Getting a small helical binder to hold a mixed greasy and charged patch on an NleD-like effector

The target is an NleD-like pathogen effector protein, a putative zinc metallopeptidase from Flavobacterium columnare; the chain shown may be only one domain of it. The chemical problem is that the site is not uniform. A greasy helical stretch sits right beside an arginine, and loops with both polar and aromatic side chains lie further along. A binder has to bury oily side chains against the first part, answer the positive charge, and still fit the loops.

Binding here is computed by a structure prediction model, as are the poses; no assay has measured any of it.

Target sequence: MSRDPKSTAFESPYASMKNSPMLFNDKVGDTVKITHNRGFLGLGKKEQLTYVNGNLFNSDGSRYNGRVNGYLGKVMESLGSINSVAPGANMLREMETSNFVFNIQKTNSTHSGNEFVPDRSALASLALQNPALANGAGSGGNIYWNPSTTQAGPNQRGNTERPPFIGLAHEFGHALMSKRGTLNATFFSPNDPIVEFRTITNDDFNAMHLENQIRSSFGLPLREFYTKDGNGNGFMRALNQGTNTSINGYDYSINNPIQINYNGRFSGR

Starting binder, a 74-residue minibinder: MTLDEYIAKLKAFIDETKRTGRYTQAAVQESLKILAAMLLEAAKTNPTKKQKKQIEELIDGVSFIIDTFKRLNR

Predicted starting complex, target first:
């Protein structure tokens, strides 16, 4: 990692929040956004709210006092789960202090699956061609998330089960790399010149790295592969077989010294 | 080329592309080529605050060319 933007240091934005009676005139309160449709069957007006550590705010900085149901309710439930464990909470605090905007919104016909799309297409192109040249230049973007998506690449138990909040965490993994200016869409070990590389991309590995830190914190089976091949076998490996260790040597067992017990969440998987 | 010369070159290319409206694959490729060369030069030097701001604006200008090309050619 060549460079992290220094303007996102943790100390400055939070030092002034207590004395801000209209709240989020400070930079901190204006970076993680949630777009949802108000009204019946999504026919109502789109509304964008700011998320800060479990709280919702209107665009004018006032506290949101409306209903938290539907898509917004699903997003807040998932953010609550992510925020309840150290790797998720630490990531959310970094994103909340970013100089960039990250907007969570529902999938649609153009973006039909869970996906992070950087705002700055030039940096997305560099991530594929020569990621080192970004040199910490970051981008905000859109996080497309579908709370009904419950499948991903195979985990250590050989199944594809994924709680929806883990899918949101995965997309935040991409967003975090975009925030840091370290998106890297090159392959880990490209040694198949005809294809389609058979190894995981660095970008997907990094998103799965955050995903697996959070999975470990919840006692969930770690995600071993990004996807399946045409024969149904795991494909694009991120975890060494039979271990809790990533292919680059990170031991996820170390991240979870004490499991926080979540009634219902573990029984509902 | 110096960093200022790359900055000027990329700005001129973006401005000309906008002026002519010729959002082509070649324009995308050339803007990315100039952007990459500019960023390489910036990595060799210590850009001033003004140069950093100019670079950020040019990243956005190249992003605009890419996005416009995609919209017009889908």
């Amino acid at each position: 990692m060549s460079r992290d933007p220094k303007s996102t240091a943790f100390e400055s934005p939070y030092a002034s929040m207590k004395n801000s009676p209209m709240l989020f005139n400070d930079k901190v309160g204006d970076t993680v956004k949630i777009t949802h449709n108000r009204g019946f069957l999504g026919l109502g007006k789109k509304e964008q709210l700011t998320y800060v550590n479990g709280n919702l705010f209107n665009s004018d900085g006032s506290r949101y006092n409306g209903r938290v149901n539907g898509y917004l309710g699903k997003v807040m439930e998932s953010l609550g789960s992510i925020n309840s464990v150290a790797p998720g909470a630490n990531m959310l605090r970094e994103m909340e202090t970013s100089n960039f905007v990250f907007n969570i919104q529902k999938t649609n016909s153009t973006h039909s699956g869970n996906e992070f799309v950087p705002d700055r297409s030039a940096l997305a192109s560099l991530a594929l061609q020569n990621p080192a040249l970004a040199n910490g230049a970051g981008s905000g973007g859109n996080i497309y998330w579908n709370p009904s998506t419950t499948q991903a690449g195979p985990n250590q138990r050989g199944n594809t089960e994924r709680p929806p909040f883990i899918g949101l965490a995965h997309e935040f993994g991409h967003a975090l790399m975009s925030k840091r200016g370290t998106l890297n869409a090159t392959f880990f070990s490209p040694n198949d010149p005809i294809v389609e590389f058979r190894t995981i991309t660095n970008d997907d590995f990094n998103a799965m790295h955050l995903e697996n830190q959070i999975r470990s914190s919840f006692g969930l089976p770690l995600r071993e592969f990004y996807t399946k091949d045409g024969n149904g076998n795991g494909f694009m490996r991120a975890l060494n077989q039979g271990t809790n260790t990533s292919i680059n040597g990170y031991d996820y067992s170390i991240n979870n010294p004490i499991q926080i017990n979540y009634n219902g969440r573990f029984s509902g998987r | 080329m110096t960093l200022d010369e790359y900055i000027a070159k990329l700005k001129a290319f973006i401005d000309e592309t906008k002026r002519t409206g010729r959002y082509t694959q070649a324009a995308v490729q050339e803007s990315l080529k100039i952007l990459a060369a500019m960023l390489l030069e910036a990595a060799k030097t210590n850009p001033t605050k003004k140069q950093k701001k100019q670079i950020e604006e040019l990243i956005d200008g190249v992003s605009f060319i890419i996005d416009t090309f995609k919209r017009l050619n889908r």

On the target, the greasy stretch is A122, L123 and L126, with L133 in a nearby loop. R120 supplies the charge, and T186 and F187 belong to a separate loop. The starting binder uses two helices. From helix 2, L32 rests on S125, L35 on L126, and L39 and L40 on L133. From helix 3, E56 and D60 form salt bridges with R120, I59 covers R120 and L123, V62 and I66 lie against A122, and S63 and D67 hydrogen-bond around S121.

1. The model suggests that D60->T plus I66->V leaves affinity for the target lower than before. Both positions are on helix 3 of the binder. D60 pairs with the target's R120, while I66 sits against S121 and A122. The variant's docked position is not predicted with confidence, so its new contacts can't be read. A likely reason for the drop is that threonine has no charge to offer R120, though the trimmed I66 may contribute too. Neither mutation is kept.

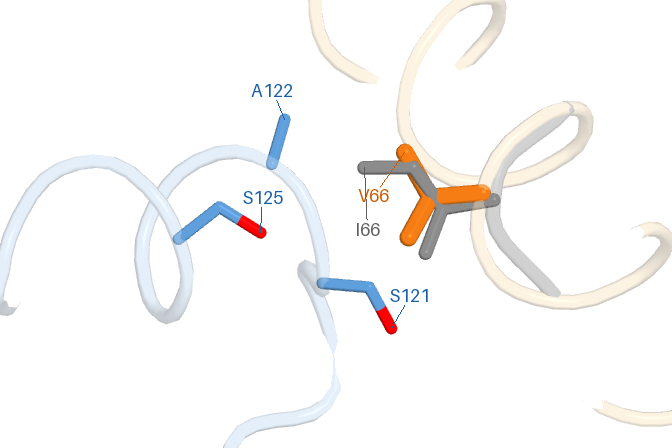
Close-up of I66->V laid onto the earlier design's pose, with the old side chain gray, the new one orange, and target residues S121, A122 and S125 blue. Each close-up shows one of several predicted models, with close polar atoms joined by dashes; the text goes by what most predictions agree on, which may be fewer bonds.

2. Here the trio L32->Y, L40->N and E56->L is predicted to lower binding by a wide margin. In the best design so far, still the starting one, L32 touches the target's S125, L40 covers L133, and E56 forms a salt bridge with R120. The model finds no dependable placement for the variant. Swapping an oily leucine for polar asparagine and a charged glutamate for leucine plausibly mismatches both surfaces, but the three changes can't be separated. All are dropped.

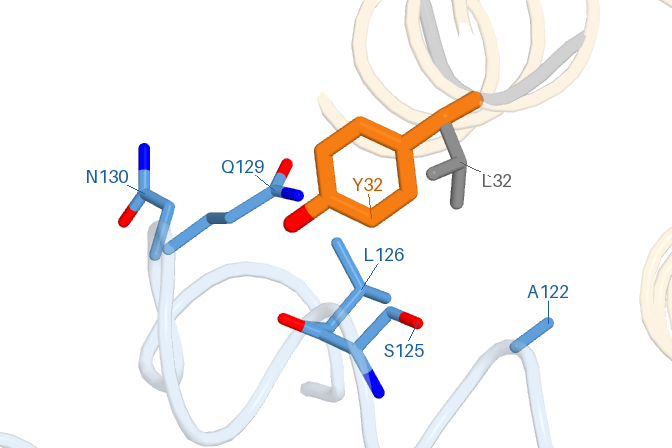
Close-up of L32->Y laid onto the earlier design's pose, with target residues A122, S125, L126, Q129 and N130.

3. The complex formed by the target and the binder bearing A36->Y, S63->D and F64->D is likely tighter than with the best design so far. Y36 now lies over L126 and L133, where A36 made only slight contact with L133. D63 keeps the hydrogen bonds of S63 to the backbone of S121 and A122 and adds a salt bridge with R120. Position 64 has no steady contact either way. The whole pose shifts: Q25 reaches T186, L39 reaches L126 and F69 reaches F187, while I59 leaves R120. The new negative charge beside R120 is a reasonable partial explanation, not a proven one. All three mutations carry forward.

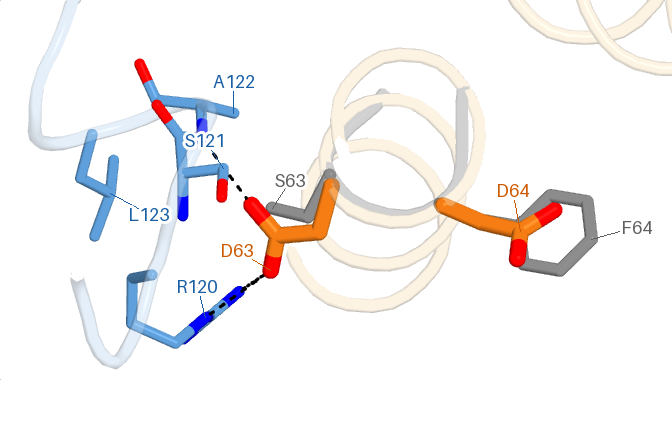
Close-up of S63->D and F64->D, with the old binder laid onto the new pose and target residues R120, S121, A122 and L123.

4. The model suggests that Q29->T, D63->F and N73->L together leave affinity for the target far lower than before. Q29 only grazes T186 and N73 rests on F187, whereas D63 holds R120 and the backbone of S121 and A122. How the variant would dock is left unclear. Phenylalanine can neither pair with R120 nor accept those hydrogen bonds, which probably hurts, though the other two changes may share the blame. The best design so far stays as it was.

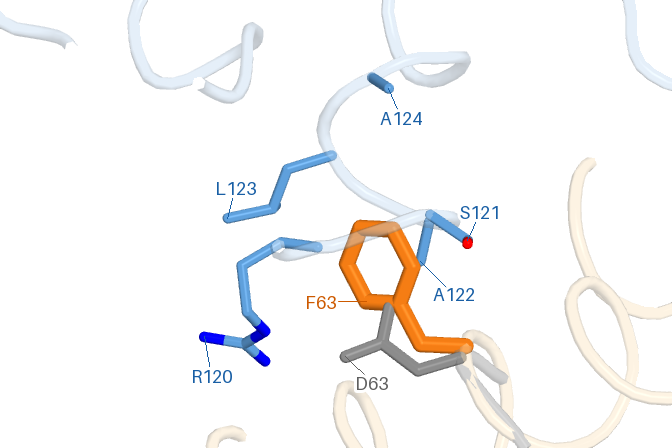
Close-up of D63->F laid onto the earlier design's pose, with target residues R120, S121, A122, L123 and A124.

5. Here L35->F, L39->I and F69->H are predicted to lower binding severely. Both leucines, on the binder's helix 2, lie against the target's L126, and F69 on helix 3 lies against F187. The prediction gives no trustworthy pose for the variant. Phenylalanine and isoleucine are still oily, so lost greasiness can't be the story there; histidine is more polar than phenylalanine and may suit F187 less well. Which change matters most is unresolved, and none is retained.

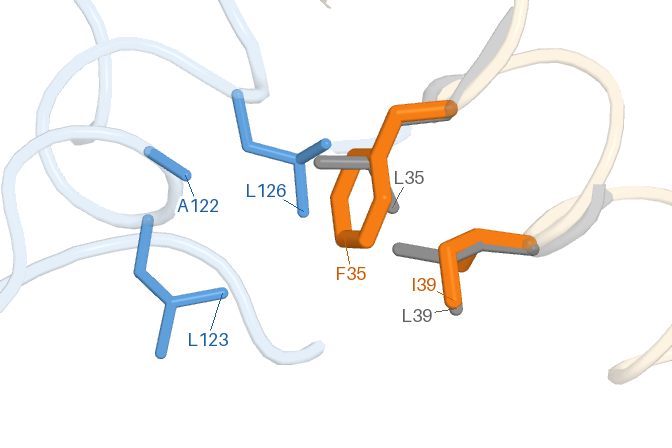
Close-up of L39->I and L35->F laid onto the earlier design's pose, with target residues A122, L123 and L126.

6. The complex formed by the target and the binder bearing D63->W alone is likely much looser than with the best design so far. D63 is the residue that combines a salt bridge to R120 with hydrogen bonds to the backbone of S121 and A122. No reliable docked arrangement emerges with tryptophan there. Because this is a single mutation, the predicted loss belongs to position 63, and a bulky, uncharged ring in place of a small acid is the likely cause. D63 stays.

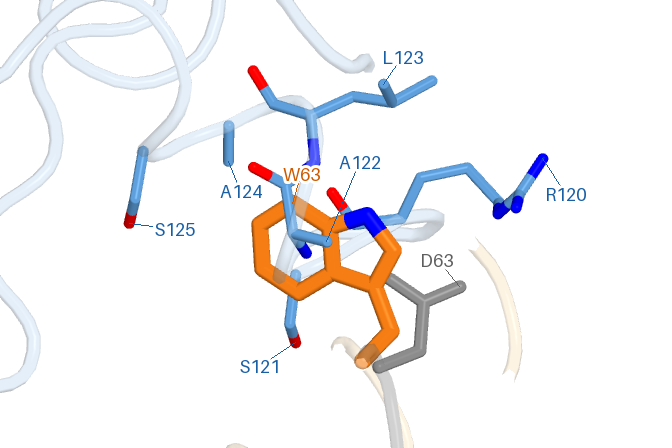
Close-up of D63->W laid onto the earlier design's pose, with target residues R120, S121, A122, L123, A124 and S125.

7. The model suggests that Q29->K with K70->L leaves affinity for the target higher than before. K29 settles against T186, which Q29 only grazed. L70 makes light contact with A185 and T201, where K70 lightly met P118, A185 and F187. Elsewhere, the binder's A42 picks up M17 and L39 lets go of L126. These are small trades, and they don't clearly explain the gain or say which mutation earns it. Both carry forward.

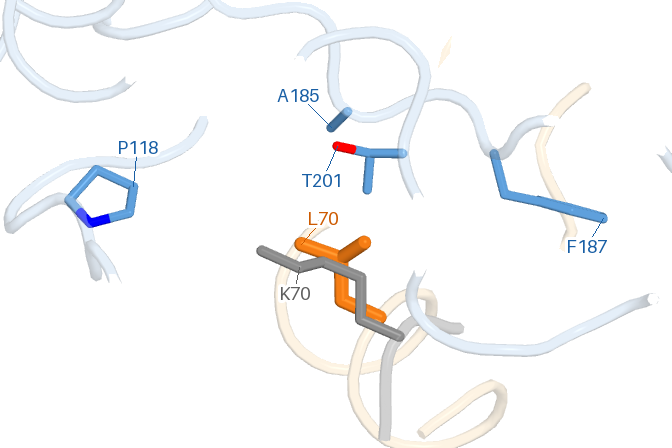
Close-up of K70->L, with target residues P118, A185, F187 and T201.

8. Here L70->N, made alone, is predicted to lower binding drastically. L70 has only glancing contact with the target's A185 and T201, so little seems to be at stake. Even so, the variant's position on the target becomes uncertain. Asparagine is more polar than leucine, but contacts this light don't account for so large a drop. L70 remains in the best design so far.

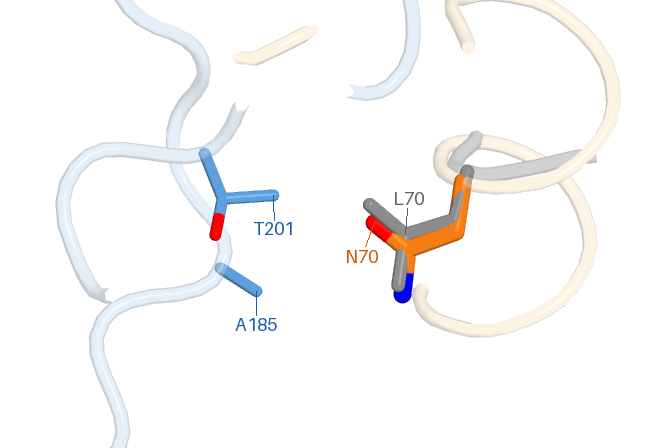
Close-up of L70->N laid onto the earlier design's pose, with target residues A185 and T201.

9. The complex formed by the target and the binder bearing A43->Q and D63->E is likely far looser than with the best design so far. A43 is a small residue resting on the target's P13, and D63 is the R120 partner. The model can't place the variant convincingly. Glutamate keeps the negative charge, so charge alone may not be enough at 63; its extra length could disturb the fit. The larger, polar Q43 is an equally open suspect. Both are discarded.

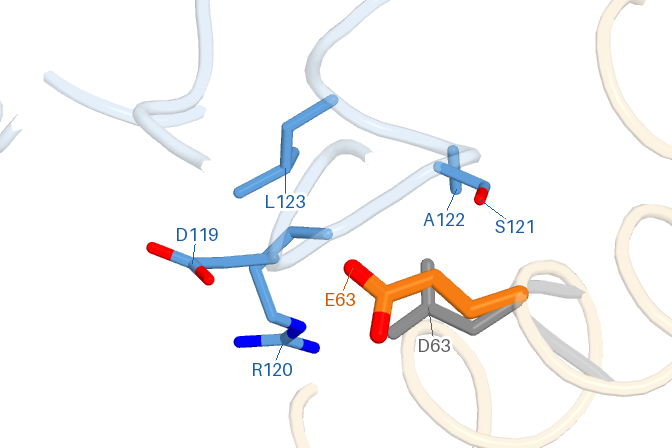
Close-up of D63->E laid onto the earlier design's pose, with target residues D119, R120, S121, A122 and L123.

10. The model suggests that L32->G, L35->N and Y36->L together leave affinity for the target much lower than before. These helix 2 residues cover a connected area: L32 meets A122, S125 and Q129, L35 meets L126, and Y36 spans P13, L126, Q129 and L133. No firm binding position is predicted afterwards. Glycine has no side chain to bury and asparagine is polar, so the oily contact probably suffers. What Y36->L does by itself is hidden. The best design so far is unchanged.

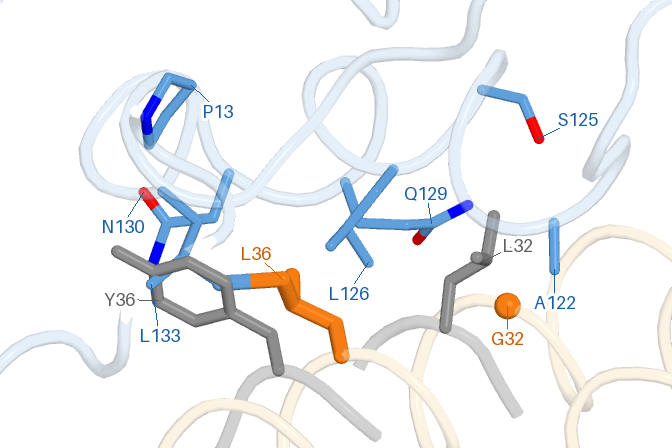
Close-up of Y36->L and L32->G, with target residues P13, A122, S125, L126, Q129, N130 and L133.

11. Here Q25->E combined with D63->E is predicted to lower binding heavily. Q25 lies against the target's T186 and its side chain hydrogen-bonds to the backbone of F187; D63 does its usual work at R120, S121 and A122. The variant's pose can't be trusted. Both replacements are acids, one adding a charge near the T186 loop and the other lengthening an existing one. Either could be the problem, and neither is adopted.

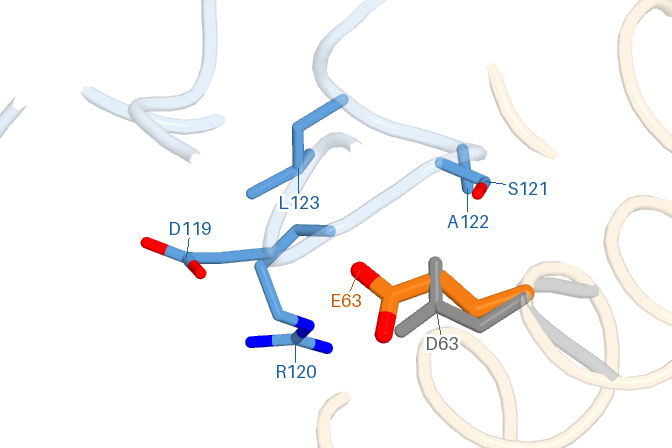
Close-up of D63->E laid onto the earlier design's pose, with target residues D119, R120, S121, A122 and L123.

12. The complex formed by the target and the binder bearing Y36->A alone is likely tighter than with the best design so far. Y36 covers P13, L126, Q129 and L133, while A36 only brushes L126, Q129, N130 and L133. In exchange, L39 regains L126, L40 covers L133, and the backbone of N73 hydrogen-bonds to T199; the contacts of L39 with P13 and A42 with M17 disappear. A smaller side chain probably lets the neighboring leucines sit closer. A36, the original residue, carries forward.

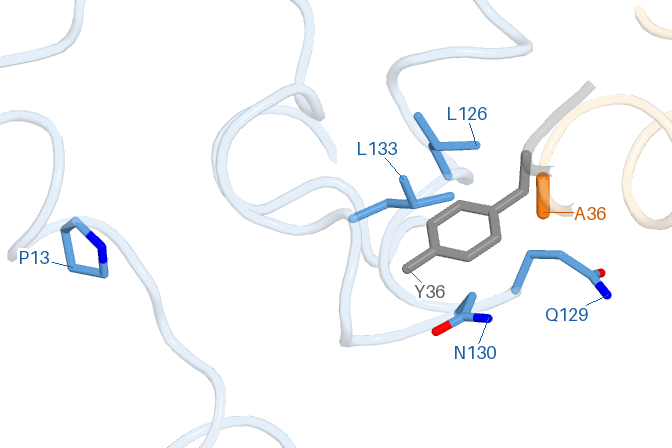
Close-up of Y36->A, with target residues P13, L126, Q129, N130 and L133.

13. The model suggests that L40->N and N73->K leave affinity for the target far lower than before. This time the contacts are readable. N40 has only a faint touch on L133, where L40 was well packed. K73 still rests on F187 but loses the backbone hydrogen bond to T199. L32 gains S125, which evidently doesn't compensate. Polar asparagine facing oily L133 is a likely contributor, though K73 can't be cleared. Both are rejected.

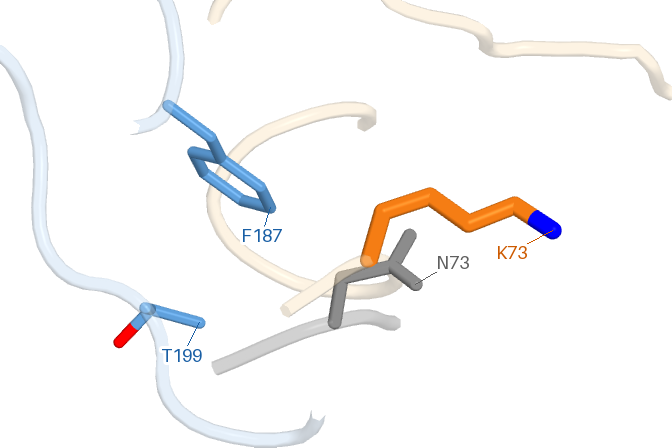
Close-up of N73->K, with target residues F187 and T199.

14. Here L40->Q and V62->I are predicted to lower binding by a large amount. I62 sits against the target's A122 just as V62 does. Q40, in contrast, only skims P13, N130 and L133 in place of leucine's solid contact with L133. The contacts therefore point toward position 40, where a polar side chain again replaces an oily one, although the pairing leaves some doubt. L40 and V62 stay.

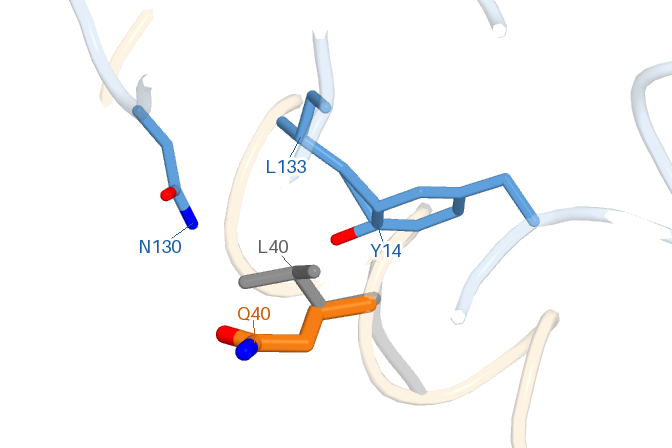
Close-up of L40->Q, with the old binder laid onto the new pose and target residues Y14, N130 and L133.

15. The complex formed by the target and the binder bearing L32->M and F69->Y is likely tighter than with the best design so far. M32 covers A122, S125, L126 and Q129, where L32 reached only A122 and Q129. Y69 keeps its place against F187. The price is L35's contact with L126 and N73's backbone hydrogen bond to T199. Methionine's broader, still oily contact may explain the gain, but Y69 could also help. Both mutations carry forward.

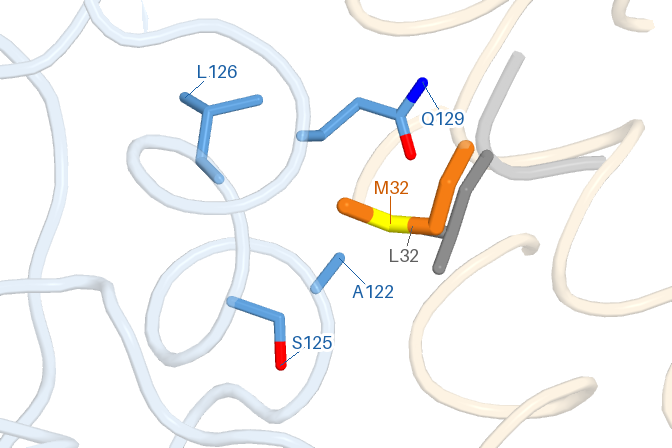
Close-up of L32->M, with target residues A122, S125, L126 and Q129.

16. The model suggests that L39->M, A42->S and D63->E leave affinity for the target far lower than before. L39 bridges L126 and L133, A42 has no steady contact, and D63 holds R120 along with the backbone of S121 and A122. The docking is again unresolved. The longer acid at 63 may fit poorly, but L39->M touches the greasy patch too, so the cause stays open. None of the three is kept.

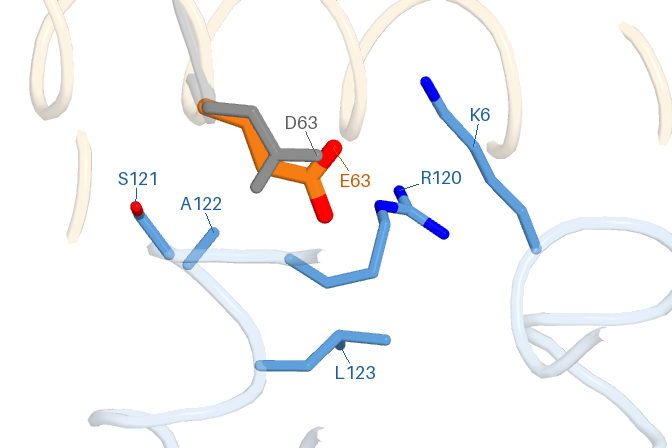
Close-up of D63->E laid onto the earlier design's pose, with target residues K6, R120, S121, A122 and L123.

The overall best is therefore the design from variant 15, predicted to bind far better than the starting one. It differs from the start by K29, M32, D63, D64, Y69 and L70.

Final binder: MTLDEYIAKLKAFIDETKRTGRYTQAAVKESMKILAAMLLEAAKTNPTKKQKKQIEELIDGVDDIIDTYLRLNR

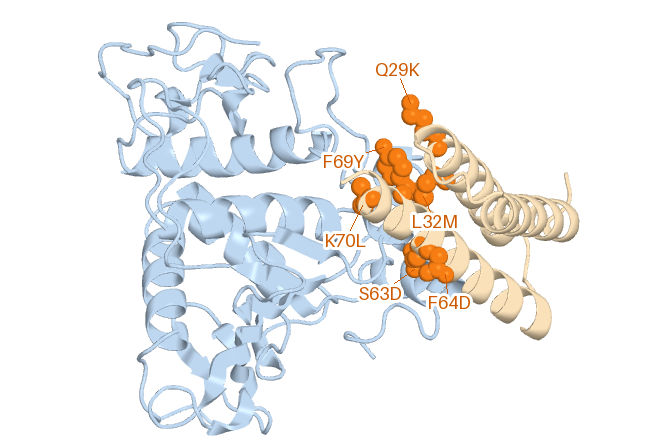
The whole final complex, target pale blue and binder pale orange, with the side chains that differ from the start as orange spheres.

So what does this target want? The predictions favor a small acid at binder position 63, answering R120 and the backbone of S121 and A122. Tryptophan alone fails there, and phenylalanine or glutamate fails in every combination tried, so the case against glutamate is suggestive only. D60 also pairs with R120 and looks worth keeping, though it is tested only alongside I66.

On helix 2, the predictions favor oily side chains at 32, 39 and 40 against A122, L126 and L133. Methionine looks good at 32, and polar residues at 40 fare badly in every combination. Position 36 is better small: alanine beats tyrosine in a clean comparison. On helix 3, V62 and I66 cover A122, and D67 hydrogen-bonds to S121.

Around the loops, Q25 serves T186 and F187, while Y69, L70 and N73 gather on F187. An aromatic at 69 is a sensible default, and leucine at 70 is clearly preferred to asparagine, for reasons the contacts don't fully show. At the end of the chain, R74 pairs with the target's E115. The things to avoid are large uncharged groups facing R120, polar groups facing L133, and judging a position unimportant just because its contacts look light.